The starting design was an antibody Fv modelled against a polyhydroxyalkanoic acid system family protein from Pseudomonadota.

Target sequence: MPDIHIQRPHQLGLEAARKIAFAWAEKAERKFDMECTYEEGEDQDTVYFRRSGVQGTLQVLPDQFELEAQLGFLVGAFKDRIESELQAQFDTLLDKPAPAKKAPSKKTHGHKA

Starting design: VH: QVQLQESGPGLVKPSETLSLTCTVSGFKHSFPLIHWVRQAPGKGLEWLGVIDPDSTKAYNTPFTSRLTISVDTSKNQFSLKLSSVTAADTAVYYCARMNIANSDHWGQGTLVTVSS VL: EIVLTQSPDFQSVTPKEKVTITCRASQSVGNDLHWYQQKPDQSPKLLIKHTNQLQSGIPSRFSGSGSGTDFTLTINSLEAEDAATYYCQQDGKGPLTFGQGTKLEIK

Binder residues carry H: for the heavy chain or L: for the light chain, and target residues carry no prefix. Numbering runs sequentially along each chain rather than by an antibody scheme.

The Fv sat over a hydrophobic patch with charged surroundings. H:F31 lay against F32, F78, R81 and I82, H:L33 covered L74 and F78, and H:H35, L:D91 and L:L96 gathered around F73. Salt bridges joined H:D52 and H:D54 to R81, H:R97 to D33, L:D32 to R50, and L:K49 to E35. All structures here were computed, and all binding outcomes were predicted from them, not measured.

In our computational screen, L:G94S was predicted to weaken binding sharply. This CDR-L3 glycine had only grazed G72 and F73, and with serine the Fv could not be placed reliably. The loop may have needed glycine's small size or backbone freedom. The starting design remained the running best.

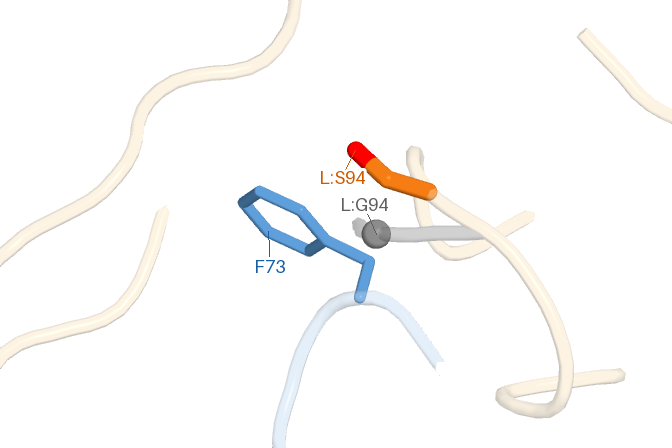
L:G94S beside target F73, with the old side chain in gray, the new one in orange and target residues in blue. Throughout, dashed lines are the polar contacts of just the one model drawn; the description keeps to bonds found in a majority of the models.

The mutant combining H:D52M, H:A101H and L:K49H was predicted to bind far worse. H:D52 had paired with R81 and L:K49 with E35, while H:A101 had skimmed D33, M34 and E35. No dependable complex emerged. Losing both charge pairs was a plausible cause, as was crowding by the histidine at H:101, but the swaps could not be judged separately.

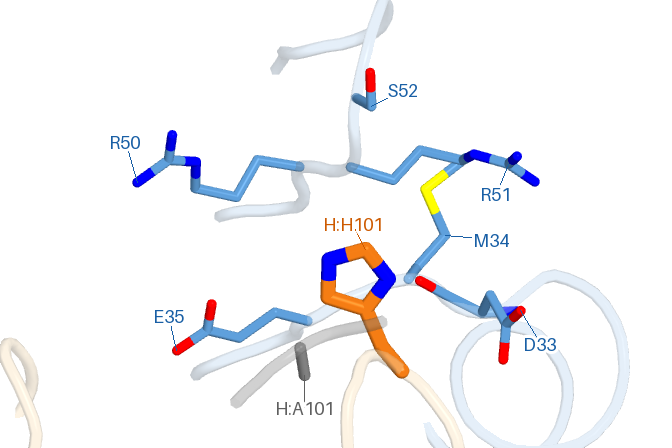
H:A101H among target D33, M34, E35, R50, R51 and S52.

Under H:F31V, H:N99R and L:D32E, modelled binding was much worse. H:F31 had supplied a broad nonpolar contact, H:N99 had rested on D33, and L:D32 had bridged to R50. Valine probably could not reach as far as the ring, though the mutant's placement was uncertain and either companion swap could have contributed.

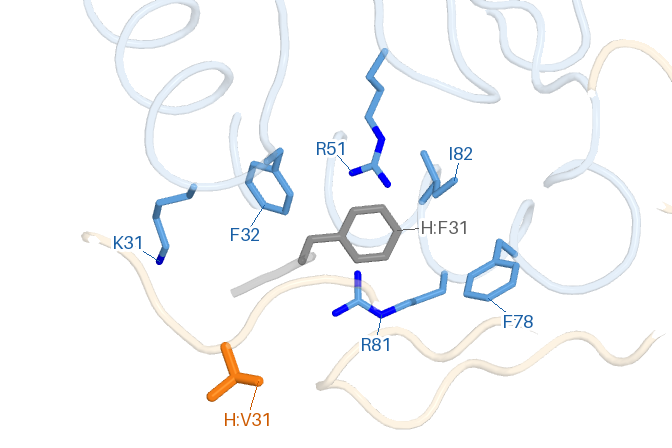
H:F31V laid onto the earlier design's pose, with target K31, F32, R51, F78, R81 and I82.

With H:R97H in place, predicted binding rose. The CDR-H3 arginine had formed a salt bridge with D33, which histidine only brushed, while H:A101 gained a contact with R51. Perhaps the shorter side chain let the loop settle in a way that outweighed the lost charge pair. This mutant became the running best.

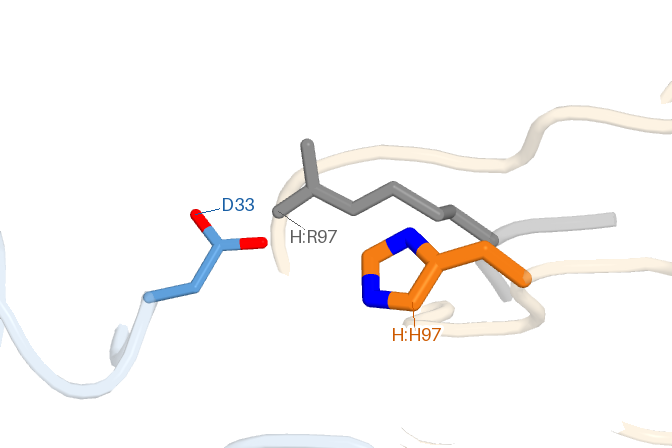
H:R97H next to target D33.

H:L33Y was predicted to weaken binding greatly. The CDR-H1 leucine had nestled against L74 and F78, and the tyrosine version found no convincing fit. A rigid ring tipped with a hydroxyl was probably too large for this nonpolar space.

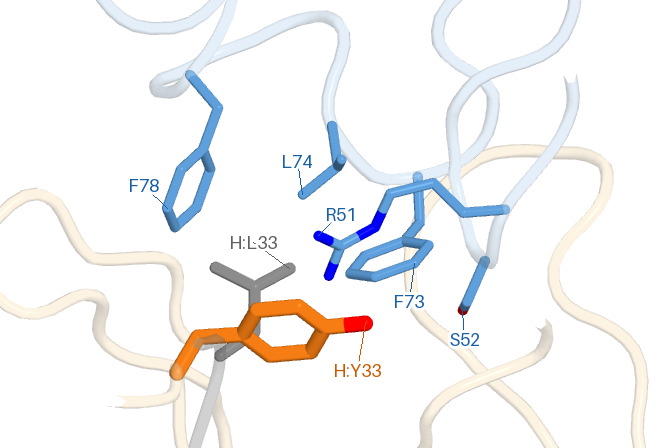
H:L33Y overlaid on the earlier pose, amid target R51, S52, F73, L74 and F78.

The H:S30D mutant was expected to bind far worse. Serine had hydrogen-bonded to K31 backbone to backbone, which aspartate could in principle also do, yet the modelled complex became unreliable. The old contact did not explain the loss.

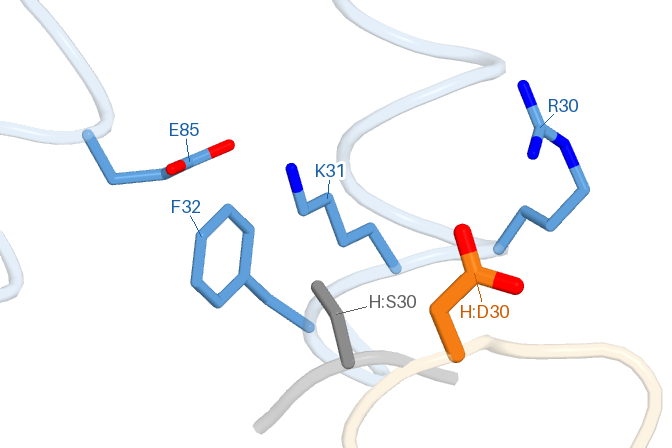
H:S30D with target R30, K31, F32 and E85.

Under L:L96I, computed binding was much worse. Leucine had touched F73 in the starting design but had no consistent target contact in the running best, and isoleucine left the docking unresolved. Branching nearer the backbone might have disturbed CDR-L3, though the contacts offered no explanation.

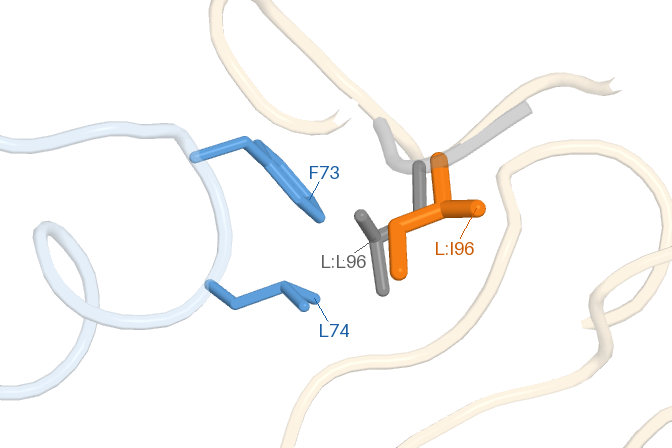
L:L96I near target F73 and L74.

With H:D52F in place, predicted binding fell steeply. The CDR-H2 aspartate had leaned on F78 while forming a salt bridge with R81. Phenylalanine could offer F78 an aromatic partner but had no charge for R81, and no trustworthy arrangement resulted. The charge pair likely mattered more than extra nonpolar surface.

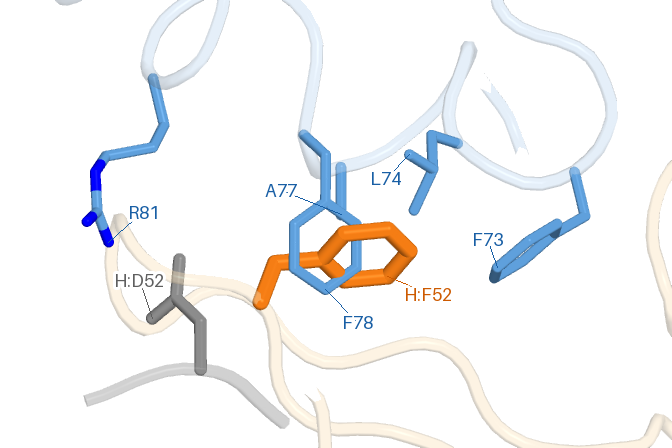
H:D52F superimposed on the earlier pose, with target F73, L74, A77, F78 and R81.

In the screen, H:H35F, H:A101T and H:N102D together were predicted to weaken binding severely. H:H35 had contacted F73 and H:A101 had met R51, while H:N102 had hydrogen-bonded to D33 and to the backbone of D33 and M34. The mutant had no settled placement. Aspartate lacks the amide's hydrogen-bond donor and might have repelled D33, but the blame could not be assigned to one swap.

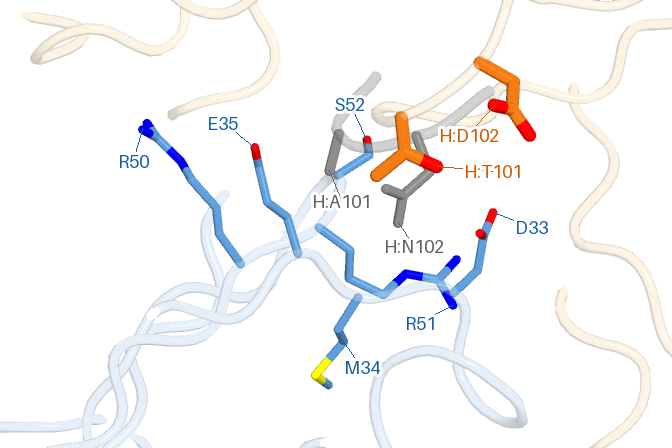
H:A101T and H:N102D laid onto the earlier pose, facing target D33, M34, E35, R50, R51 and S52.

The H:N102I mutant was predicted to bind far worse. Here the asparagine alone was replaced, by a side chain unable to hydrogen-bond with D33 or M34, and the complex again became uncertain. This suggested that a neutral amide suited that stretch of acid and exposed backbone.

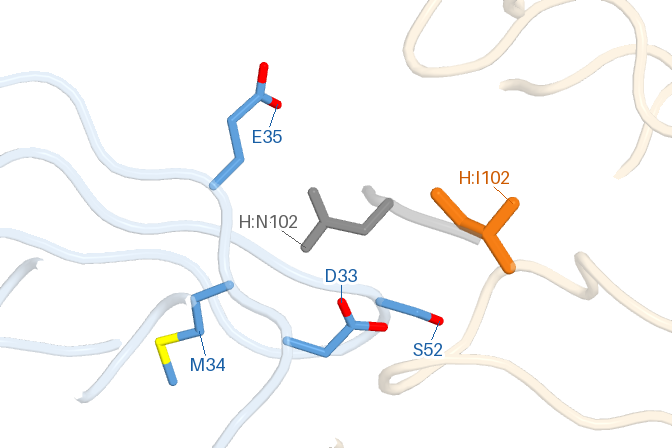
H:N102I overlaid on the earlier pose, beside target D33, M34, E35 and S52.

Under H:F31Y, L:K49T and L:G94S, modelled binding was much worse. Tyrosine added a hydroxyl to the ring that had lain against F32, R81 and I82, and threonine removed the charge that had paired with E35. No reliable geometry emerged. Since L:G94S alone had been strongly unfavorable in the starting design, this mutant said little about the other swaps.

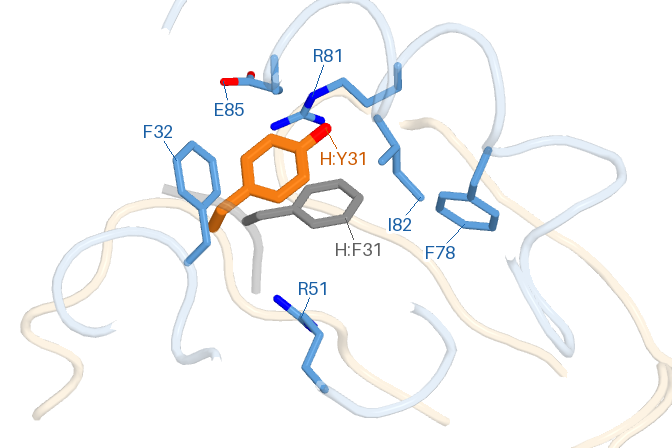
H:F31Y set onto the earlier pose, with target F32, R51, F78, R81, I82 and E85.

With H:D52I in place, computed binding dropped sharply. Isoleucine might have suited F78 but could not keep the salt bridge to R81, and the Fv's position became doubtful. Methionine, phenylalanine and isoleucine had now all fared badly here, the first alongside other swaps, which pointed to a need for the small acidic side chain.

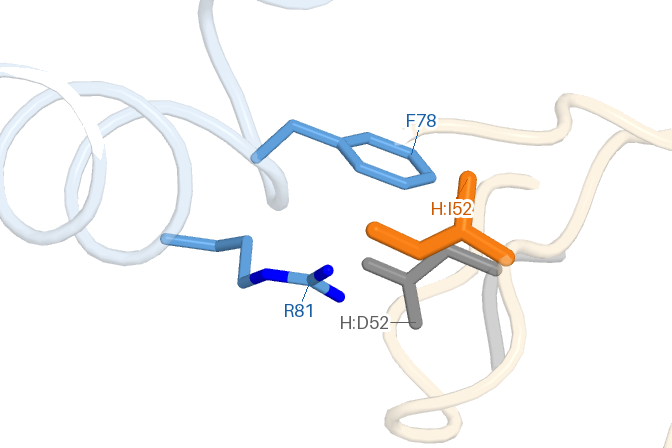
H:D52I superimposed on the earlier pose, next to target F78 and R81.

H:L33F was predicted to weaken binding greatly. The leucine contacts with L74 and F78 gave way to a poorly defined complex. Because phenylalanine lacks tyrosine's hydroxyl and also fared badly, ring size or shape seemed a better explanation than polarity. The running best still carried only H:R97H.

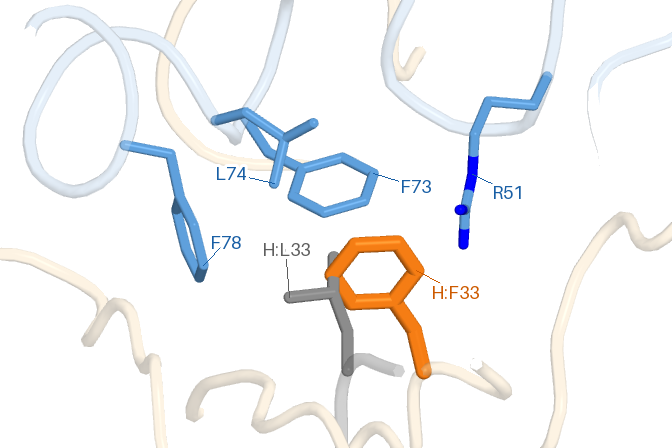
H:L33F among target R51, F73, L74 and F78.

The H:I100T mutant was predicted to bind better. Isoleucine had pressed on S52, whereas threonine only skimmed R51. Meanwhile H:A101 shifted from R51 to M34 and E35, and H:S30 came to rest against K31. A smaller, more polar residue may have let CDR-H3 sit more comfortably on this polar surface. The swap joined H:R97H in the running best.

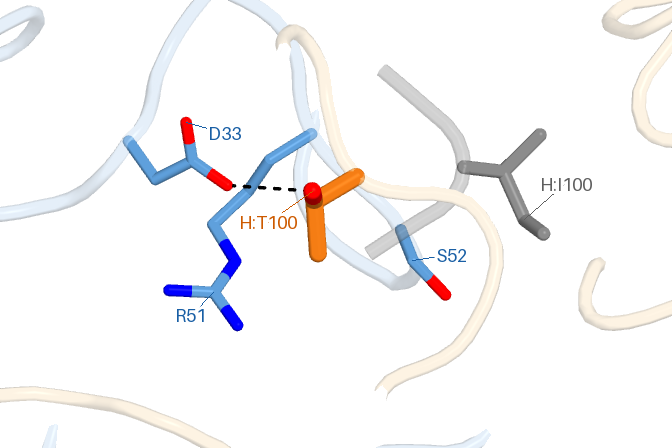
H:I100T with target D33, R51 and S52.

Under H:H29E, H:P32L and H:M98L, modelled binding was better. Glutamate kept histidine's contacts with K31 and D33, despite bringing a like charge near D33. Neither residue at H:32 engaged the target consistently, and both at H:98 only brushed S52. H:F31 gained contacts with R51 and F78, while H:S30 no longer rested against K31. The benefit may have come from reseating CDR-H1, but no single swap could be credited. All three entered the running best.

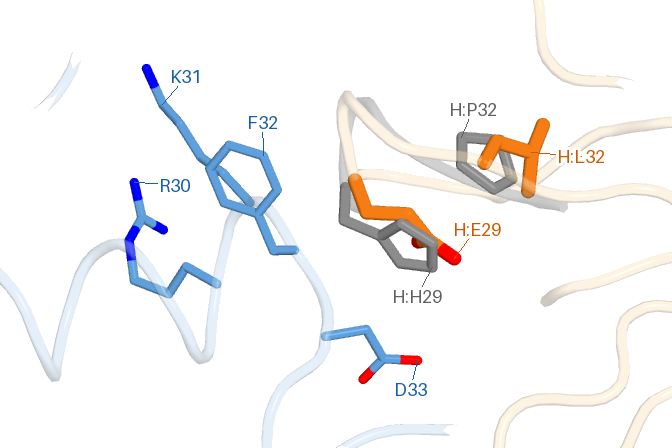
H:H29E and H:P32L near target R30, K31, F32 and D33.

With H:H97R in place, predicted binding fell steeply. Histidine had made only glancing contact with D33, yet restoring the arginine that once bridged to it left no credible complex. This agreed with the earlier swap at this position and suggested that loop fit mattered more than that salt bridge. Histidine stayed.

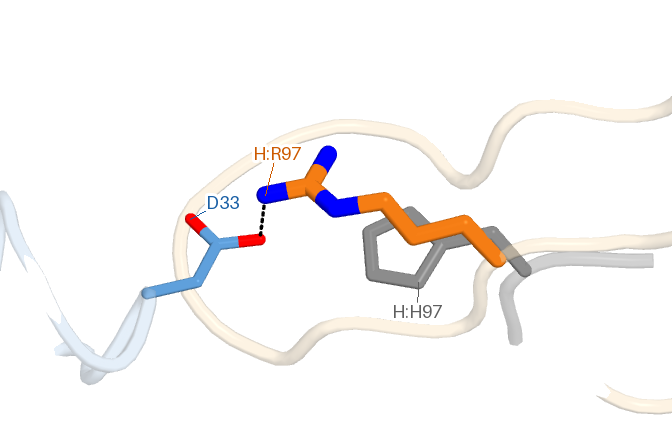
H:H97R beside target D33.

In the screen, H:T56I was predicted to weaken binding severely. The CDR-H2 threonine had sat against F78, and the isoleucine mutant could not be docked with confidence. The lost hydroxyl or added bulk may have upset the loop, but the contacts did not settle the cause.

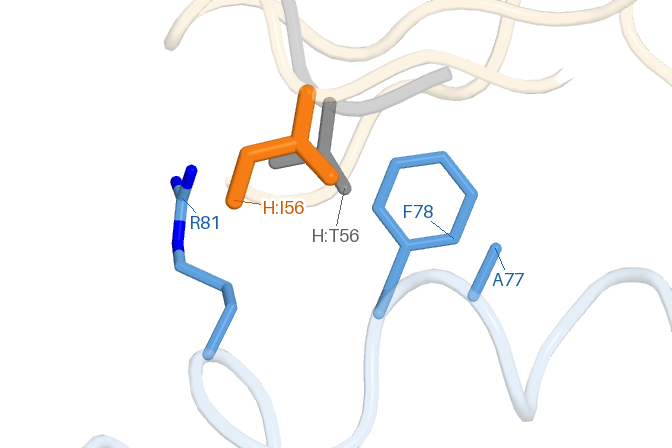
H:T56I with target A77, F78 and R81.

The L:K93Y mutant was expected to bind far worse. Lysine and tyrosine both made only faint contact with G72 and F73, so the contacts did not account for the drop. The running best kept its lysine.

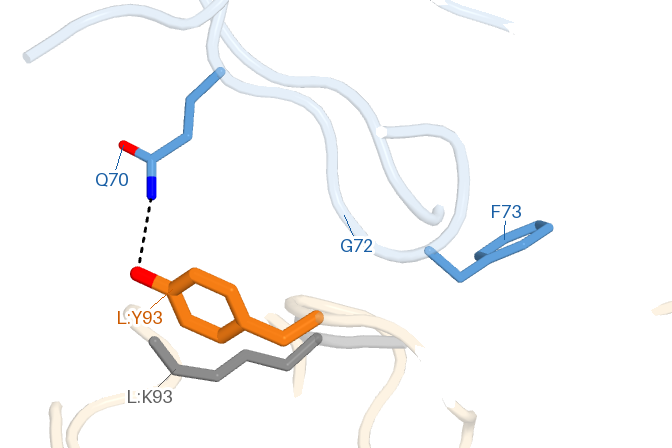
L:K93Y near target Q70, G72 and F73.

The best design overall carried H:H29E, H:P32L, H:R97H, H:M98L and H:I100T, with the light chain unchanged. It was predicted to bind far better than the starting design, and its interface was modelled with confidence.

Final design: VH: QVQLQESGPGLVKPSETLSLTCTVSGFKESFLLIHWVRQAPGKGLEWLGVIDPDSTKAYNTPFTSRLTISVDTSKNQFSLKLSSVTAADTAVYYCAHLNTANSDHWGQGTLVTVSS VL: EIVLTQSPDFQSVTPKEKVTITCRASQSVGNDLHWYQQKPDQSPKLLIKHTNQLQSGIPSRFSGSGSGTDFTLTINSLEAEDAATYYCQQDGKGPLTFGQGTKLEIK

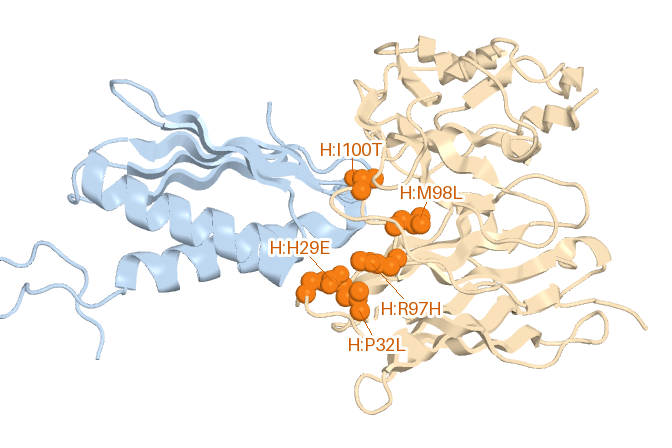
The whole final complex, with the target in pale blue, the binder in pale orange and the side chains that differ from the start as orange spheres.

Taken together, the predictions favored a closely fitted nonpolar center: phenylalanine at H:31 against F32, F78 and I82, leucine at H:33 against L74 and F78, and H:V50 and H:T56 beside F78. H:H35, H:W47 and L:D91 surrounded F73. Complementary charges bordered this center, with H:D52 and H:D54 facing R81, L:D32 facing R50 with help from L:N31 and L:H50, and L:K49 facing E35. Of these, single swaps supported only H:L33, H:D52 and H:T56, so the case for the rest lay mainly in their modelled contacts.

In CDR-H3, the predictions favored histidine over arginine at H:97 and threonine over isoleucine at H:100. They also preferred asparagine at H:102, although it was not among the final design's main contacts, and they favored H:E29, H:L32 and H:L98 as a set. They argued against aromatic rings at H:33, nonpolar residues at H:52, aspartate at H:30, isoleucine at H:56, and the CDR-L3 swaps L:K93Y, L:G94S and L:L96I. The best predicted binding came from keeping the central side chains and the charge pairs with R81, R50 and E35, while adjusting the heavy-chain loop residues beside them.